# Reshaping an antibody interface against a PqqD family protein

The antibody Fv studied here covers a cluster of strands, their adjoining loops and the end of a helix on a PqqD family protein from Sphingomonadaceae. Every structure and every effect on binding described below is a computed prediction, not a measurement.

Target sequence: MTNKFQRADGVFDAPLYEATVLLSVETSRYHELNDVGARVWALLDVPKSSDELVAILAAEFEVTPEDCRADIDMFLASLRHRKLIREL

Starting antibody: VH: QVQLQQSGAEVKKPGESLKISCEASGYNFPLYLLGWVRQMPGKGLEWMGIILVGNSATRYSPPFQGQVTITADRSITTAYLEWSSLKASDTAMYYCARLGDYENGGGFDPWGQGTLVTVSS VL: DIQMTQSPDSLAVSLGERATINCESSQTLFDDFDNTNDLAWYQQKPGQPPKLLISWASTRASGVPDRFSGSGSGTSFTLTISSLQAEDVAVYYCQQYLDQPWTFGQGTRLEIK

Structure prediction before any mutation:
């Protein structure tokens, strides 16, 4: 059984040219997302597990789930460290 | 260009309420964090708190939690700092400042010109 | 809370000479997820609001003259003015923005000798 992640309360997203910036009042910081990160963030408008994210993004980017998982897990760890997401 | 224009100096008595303003222009107000900083006479700078204008979320430095209220009105691109009951120890200069831009990162830039609040009987 | 201590409290430097202001934090300001040092420097001239000089320990803000530079990492940071000008008379503050509450150093008053 895998934990689901969701966006933390009080995080506001804002557009940049080719990126999304997350604004967190809790840390009073801006967090710029790359293309993959912006896509992960978009998918977390509804809680999802790491497995669900890997399945969706591996298909979208035409890469193996194995290659995709390491990047996604690292990204999720970064977001959780920054209190931008939380585990349910 | 990017400007923060604060309301004028205030002279108040202890126990009175006060709401000072910070009008922003030259940037997309809801997309930035805006903070308030206190400078007591002859002293350094103290971060009071911050508002994420786009969703009105706030955080306060502990000494100011419950002592002041930070709000914003997006329709007139204005942030506010409010006391329900002033104390003599609230005598200070108060600055609003925008938290950085995406390119330069952290730190406050620009700053408002300051609002001097004097509280005395 | 992260405490910020500047040294010296004041200094006098001759025109055209180098001025050096130090800032020490009670905890590291290095954010190993972003690989940044979350330290800013401000200049406050008499009767004026503070002005951002340096962010991320070493990045000059727009419009700040080249004579201003920031360096350091971890817990020890330095603001350097390579050739002091008359308009540089001010109080200088360091500020950390790694952890809330954000805190400033006590300030360093710079004067012309």

Numbering is sequential along each chain, and antibody residues are always marked heavy or light. The heavy chain lies over target F12, L23, V25 and Y30, the light chain faces target R29, H81 and R82, and the two meet around target S28. Each mutant is compared with its parent, the best design so far.

## Heavy CDR2 and the target's strands

Heavy I50Y/L52F scores below the starting design. In the parent, heavy I50 rests on target S28 and heavy L52 on target F12 and L23. Two aromatic rings may crowd this surface, but the mutant has no reliable modelled pose in which to check.

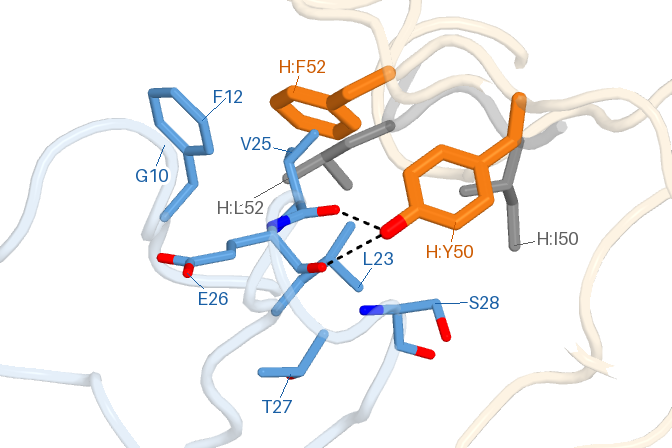
Heavy I50Y/L52F near target F12, L23 and S28, with old side chains in gray, new ones in orange and target residues in blue. These views use one predicted model apiece and draw its polar contacts as dashes; the text follows the consensus of the predictions, so the two can differ.

Heavy L52F/light F33L is predicted to bind more weakly. The light replacement removes a ring that lies against target S78 and H81, and again the complex cannot be placed with confidence. Heavy L52F is common to both mutants, which makes it a suspect without isolating it.

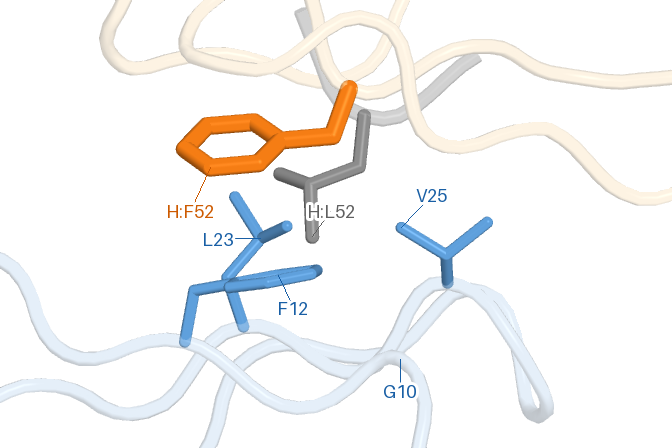
Heavy L52F beside target F12, L23 and V25.

## The CDR1 loops of both chains

Heavy L33F/light D38F ranks far higher and becomes the parent. Heavy F33 keeps the leucine's contacts with target V25, S28 and Y30, including a backbone hydrogen bond to Y30, and also reaches target L23, S24 and R29. Light F38 trades a salt bridge with target R29 for packing against it, as aromatic rings often do with arginine. Nearby, heavy D101 gains a hydrogen bond to target Y17. Broader packing plausibly explains the gain, though the credit belongs to the pair.

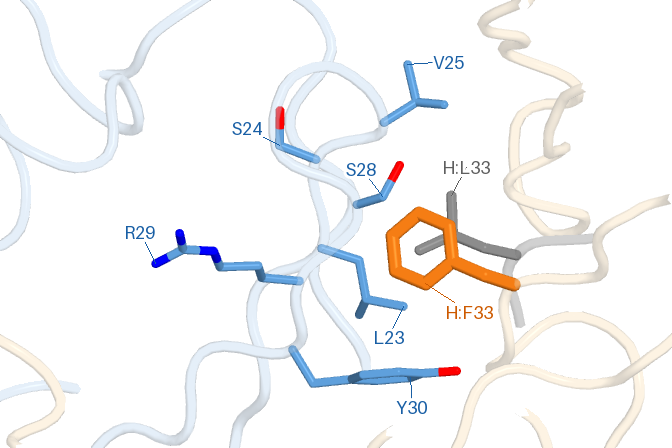
Heavy L33F among target L23, S24, V25, S28, R29 and Y30.

With heavy L31M/Y32H, predicted affinity decreases. The methionine meets target A14 instead of F12 and L16. The histidine only grazes target L23 and Y30, whereas the tyrosine packs against target L16 and Y30 and hydrogen-bonds to Y17. Heavy D101 also loses target Y17 and Y30, so this whole edge appears to loosen.

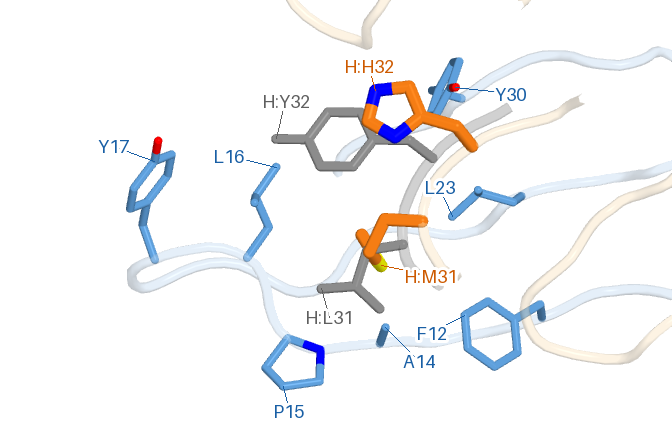
Heavy L31M/Y32H with target F12, A14, L16, Y17 and Y30.

Light D32S/F33L ranks about level with the parent and is not kept. Light position 32 makes no lasting contact as either aspartate or serine. Light L33 preserves the ring's contacts with target S78 and H81 and adds R82, suggesting that an aliphatic side chain can serve against this helix.

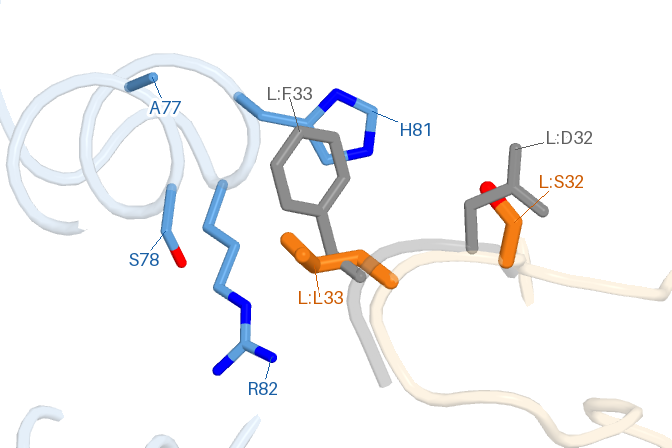
Light D32S/F33L near target S78, H81 and R82.

Heavy F33L/V53P ranks lower. The restored leucine gives up target L23, S24 and R29, while heavy Y32 loses target L16 and Y30. Heavy position 53 has no stable contact before or after. This supports a role for the heavy F33 ring, although proline could also distort heavy CDR2.

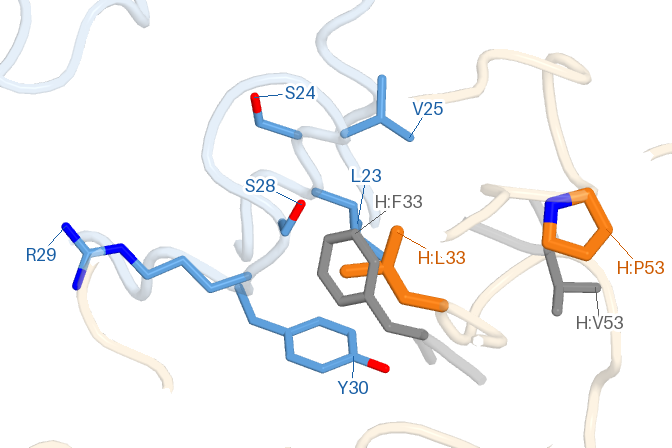
Heavy F33L/V53P with target L23, V25, S28 and Y30.

For light F33H/D34G, predicted affinity decreases sharply. In the parent, light F33 leans on target S78 and H81, and light D34 forms salt bridges with target R29 and R82. Glycine removes that charge and makes the loop more flexible. Either could be costly, but the mutant's pose is too uncertain to tell.

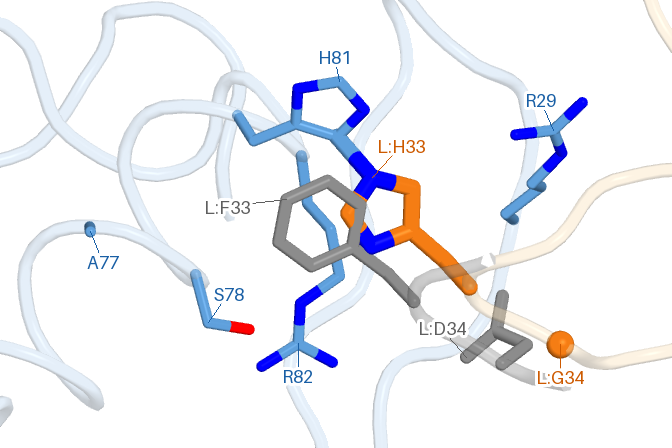
Light F33H/D34G beside target R29, S78, H81 and R82.

Heavy F33V/light Q100H scores far below the parent. No dependable pose emerges, so only the old contacts offer clues. Valine is probably too short to span the ring's footprint, and histidine may not reproduce the hydrogen bonds from light Q100 to target S28 and the backbone of target V25.

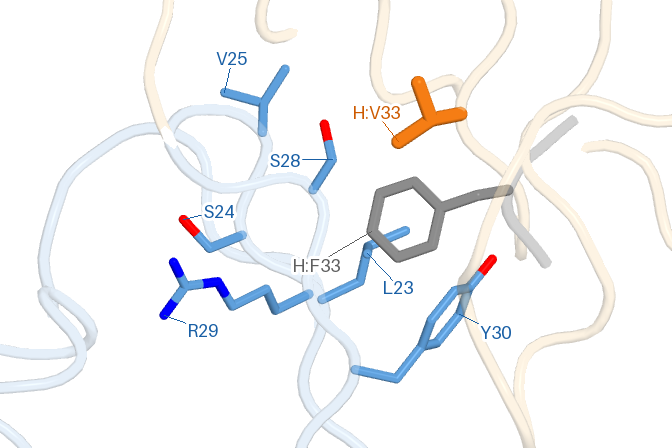
Heavy F33V among target L23, V25, S28 and Y30.

## The CDR3 loops and their neighbors

Heavy L52Y/Y102F is predicted to bind much more weakly. Heavy Y52 keeps target L23 but loses V25. In the parent, heavy Y102 hydrogen-bonds to the backbone of target L16 and lies against target Y17, V21 and E32, whereas phenylalanine merely brushes target Y30. The hydroxyl may help seat this ring, though the bulkier heavy Y52 could share the blame.

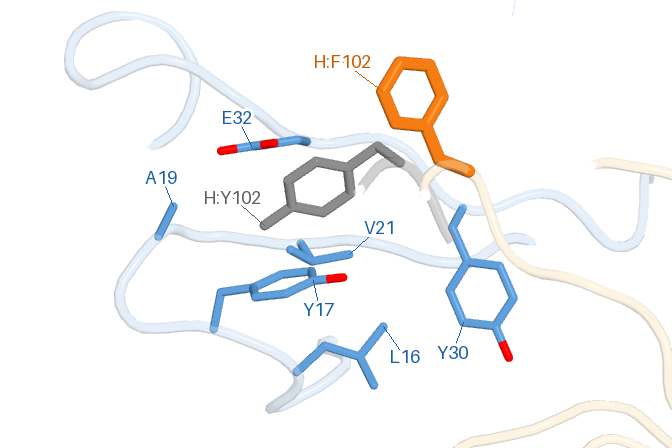
Heavy Y102F with target L16, Y17, V21, Y30 and E32.

Heavy A57W/light Q100G ranks far lower. The parent's small heavy A57 sits against target V25, where tryptophan may not fit, and glycine deletes the light Q100 amide that bonds to the same target loop. Both explanations are inferences, since the mutant's placement is unresolved.

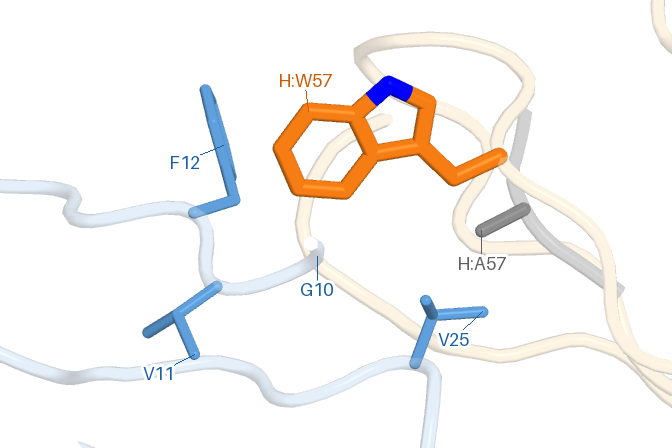
Heavy A57W near target G10, V11, F12 and V25.

With heavy D101M/light F33L, predicted affinity increases, and this mutant becomes the parent. Heavy M101 gives up the aspartate's hydrogen bond to target Y17, keeps Y30 and reaches L23, a nonpolar surface suited to a flexible, uncharged side chain. Light L33 rests on target H81 and R82 instead of S78 and H81. Heavy Y102 picks up target L16, while heavy L31 and Y32 lose packing. The level result of light D32S/F33L points toward methionine as the source of the gain, but methionine is not tested alone.

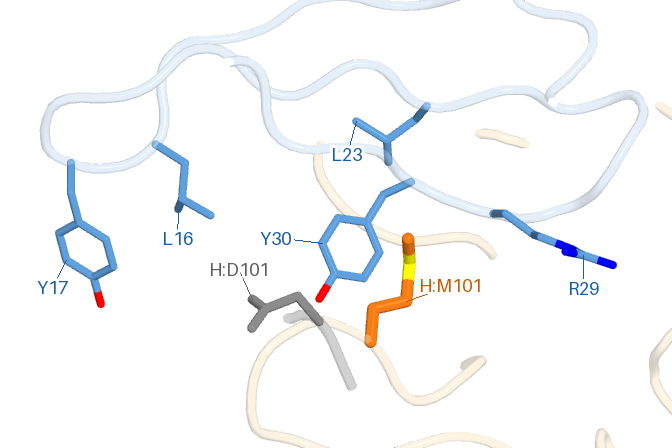
Heavy D101M beside target L16, Y17, L23 and Y30.

Heavy Y32R/G106Y scores far below this new parent. Neither original residue holds a steady contact, whereas both new ones pack against and hydrogen-bond to target Y30, with heavy Y106 also meeting target R29. However, heavy M101 loses target L23, and heavy Y102 loses target L16 and Y30. The added contacts seem to displace more valuable ones.

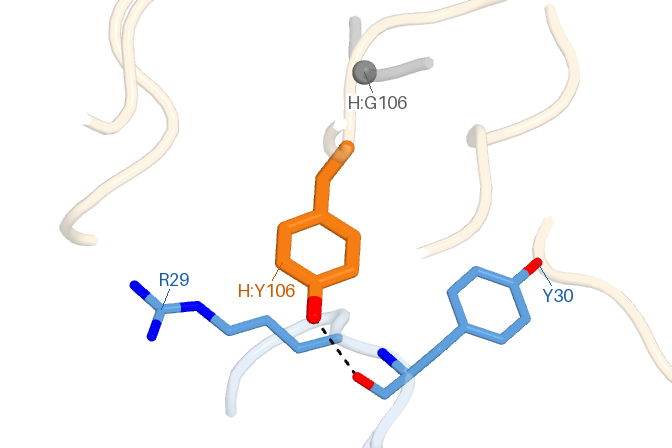
Heavy G106Y next to target R29 and Y30.

Heavy L99V/G106Y is predicted to bind far more weakly. The shorter valine scarcely reaches target S28, on which the leucine rests. Heavy Y106 again engages target R29 and Y30, and again heavy M101 loses target L23 and heavy Y102 loses target L16. The salt bridge from light D31 to target R29 also disappears. Glycine at heavy position 106 may leave room that its neighbors need.

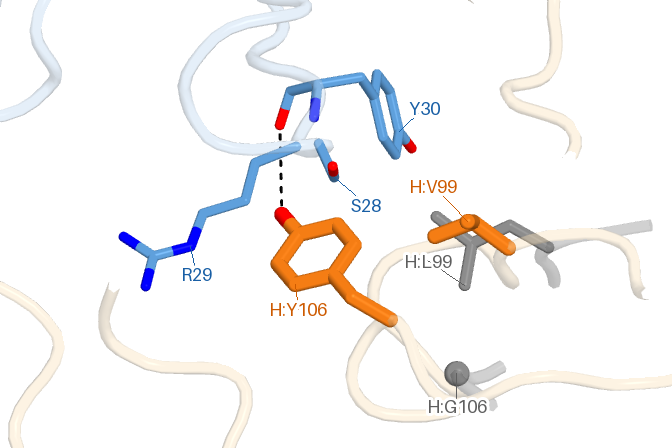
Heavy L99V/G106Y with target S28, R29 and Y30.

Light Y97R/Q100N brings a large decrease in predicted affinity. The arginine adds a hydrogen bond to the backbone of target S28, where the tyrosine has no regular contact. Asparagine, one carbon shorter than glutamine, loses the bonds to target S28 and to the backbone of target V25 and E26. Reach therefore seems to matter as well as polarity, although heavy M101 also slips off target L23.

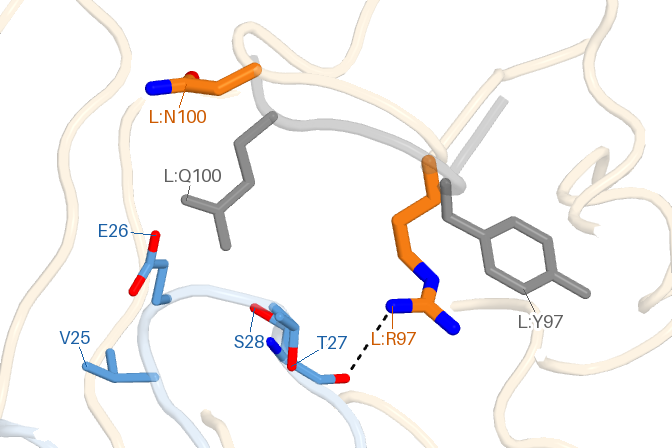
Light Y97R/Q100N along target V25, E26, T27 and S28.

Heavy Y32R/L99V ranks much lower than the parent. Here the arginine, like the tyrosine, finds no consistent partner, and valine again makes only glancing contact with target S28. Heavy Y102 loses target L16 and Y30. New packing by heavy L31, F33 and I50 apparently fails to compensate for the disturbed heavy CDR3.

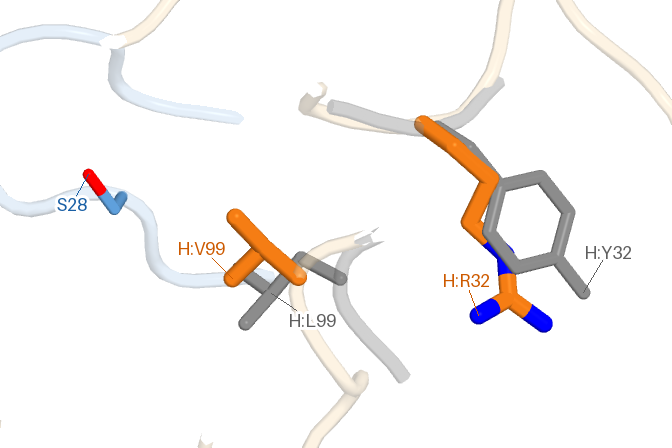
Heavy Y32R/L99V shown with target S28.

Heavy A57W/L99S scores far below the parent. It puts a bulky ring where alanine meets target V25 and a small polar group where leucine meets target S28. Crowding at one site and a gap at the other are plausible, but there is no trustworthy pose to confirm either.

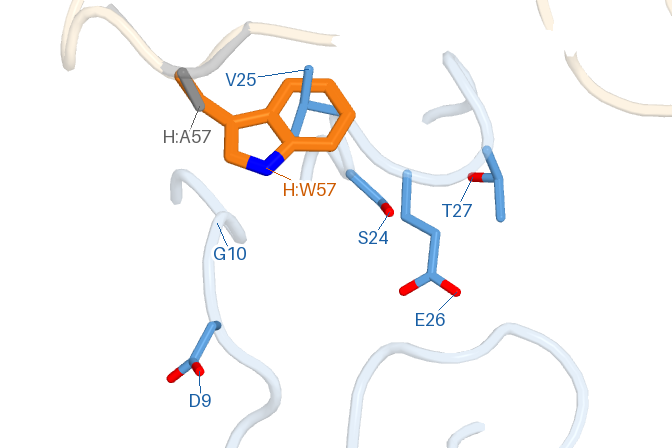
Heavy A57W, overlaid on the parent's pose, near target G10, S24, V25 and E26.

## The interface as a whole

The best design carries heavy L33F/D101M and light F33L/D38F. It ranks far higher than the starting antibody, and its interface is predicted with moderate confidence.

Final antibody: VH: QVQLQQSGAEVKKPGESLKISCEASGYNFPLYFLGWVRQMPGKGLEWMGIILVGNSATRYSPPFQGQVTITADRSITTAYLEWSSLKASDTAMYYCARLGMYENGGGFDPWGQGTLVTVSS VL: DIQMTQSPDSLAVSLGERATINCESSQTLFDDLDNTNFLAWYQQKPGQPPKLLISWASTRASGVPDRFSGSGSGTSFTLTISSLQAEDVAVYYCQQYLDQPWTFGQGTRLEIK

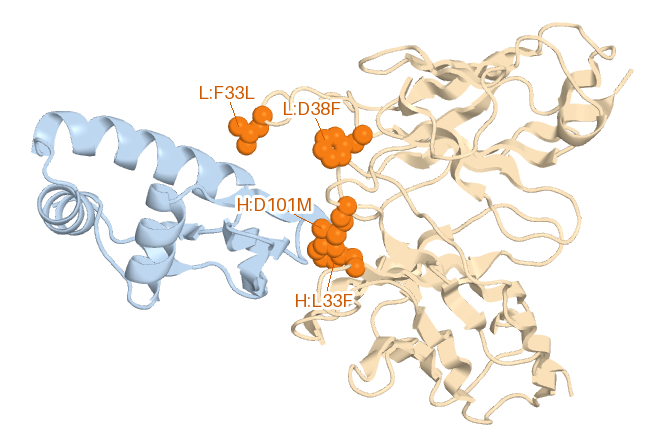
The final complex, with the target in pale blue, the antibody in pale orange and side chains that differ from the start as orange spheres.

The predictions favor nonpolar coverage of the target's strands: an aromatic ring at heavy position 33 over target L23, S24, V25 and S28, methionine at heavy 101 against target L23 and Y30, and tyrosine at heavy 102 by target L16. Around the target loop from V25 to S28, they favor leucines at heavy 52 and 99, a small residue at heavy 57, and glutamine's full reach at light 100. Near target R29, H81 and R82, they favor a mixture of charge and packing, with aspartates at light 31 and 34, phenylalanine at light 38, and leucine or phenylalanine at light 33.

Because the replacements come in pairs, each positional preference is an inference. With that caution, the predictions argue against large rings at heavy 52, 57 and 106, shorter side chains at heavy 33, heavy 99 and light 100, and removal of the charge at light 34. They also discourage adding contacts at the expense of the packing that heavy CDR3 already provides.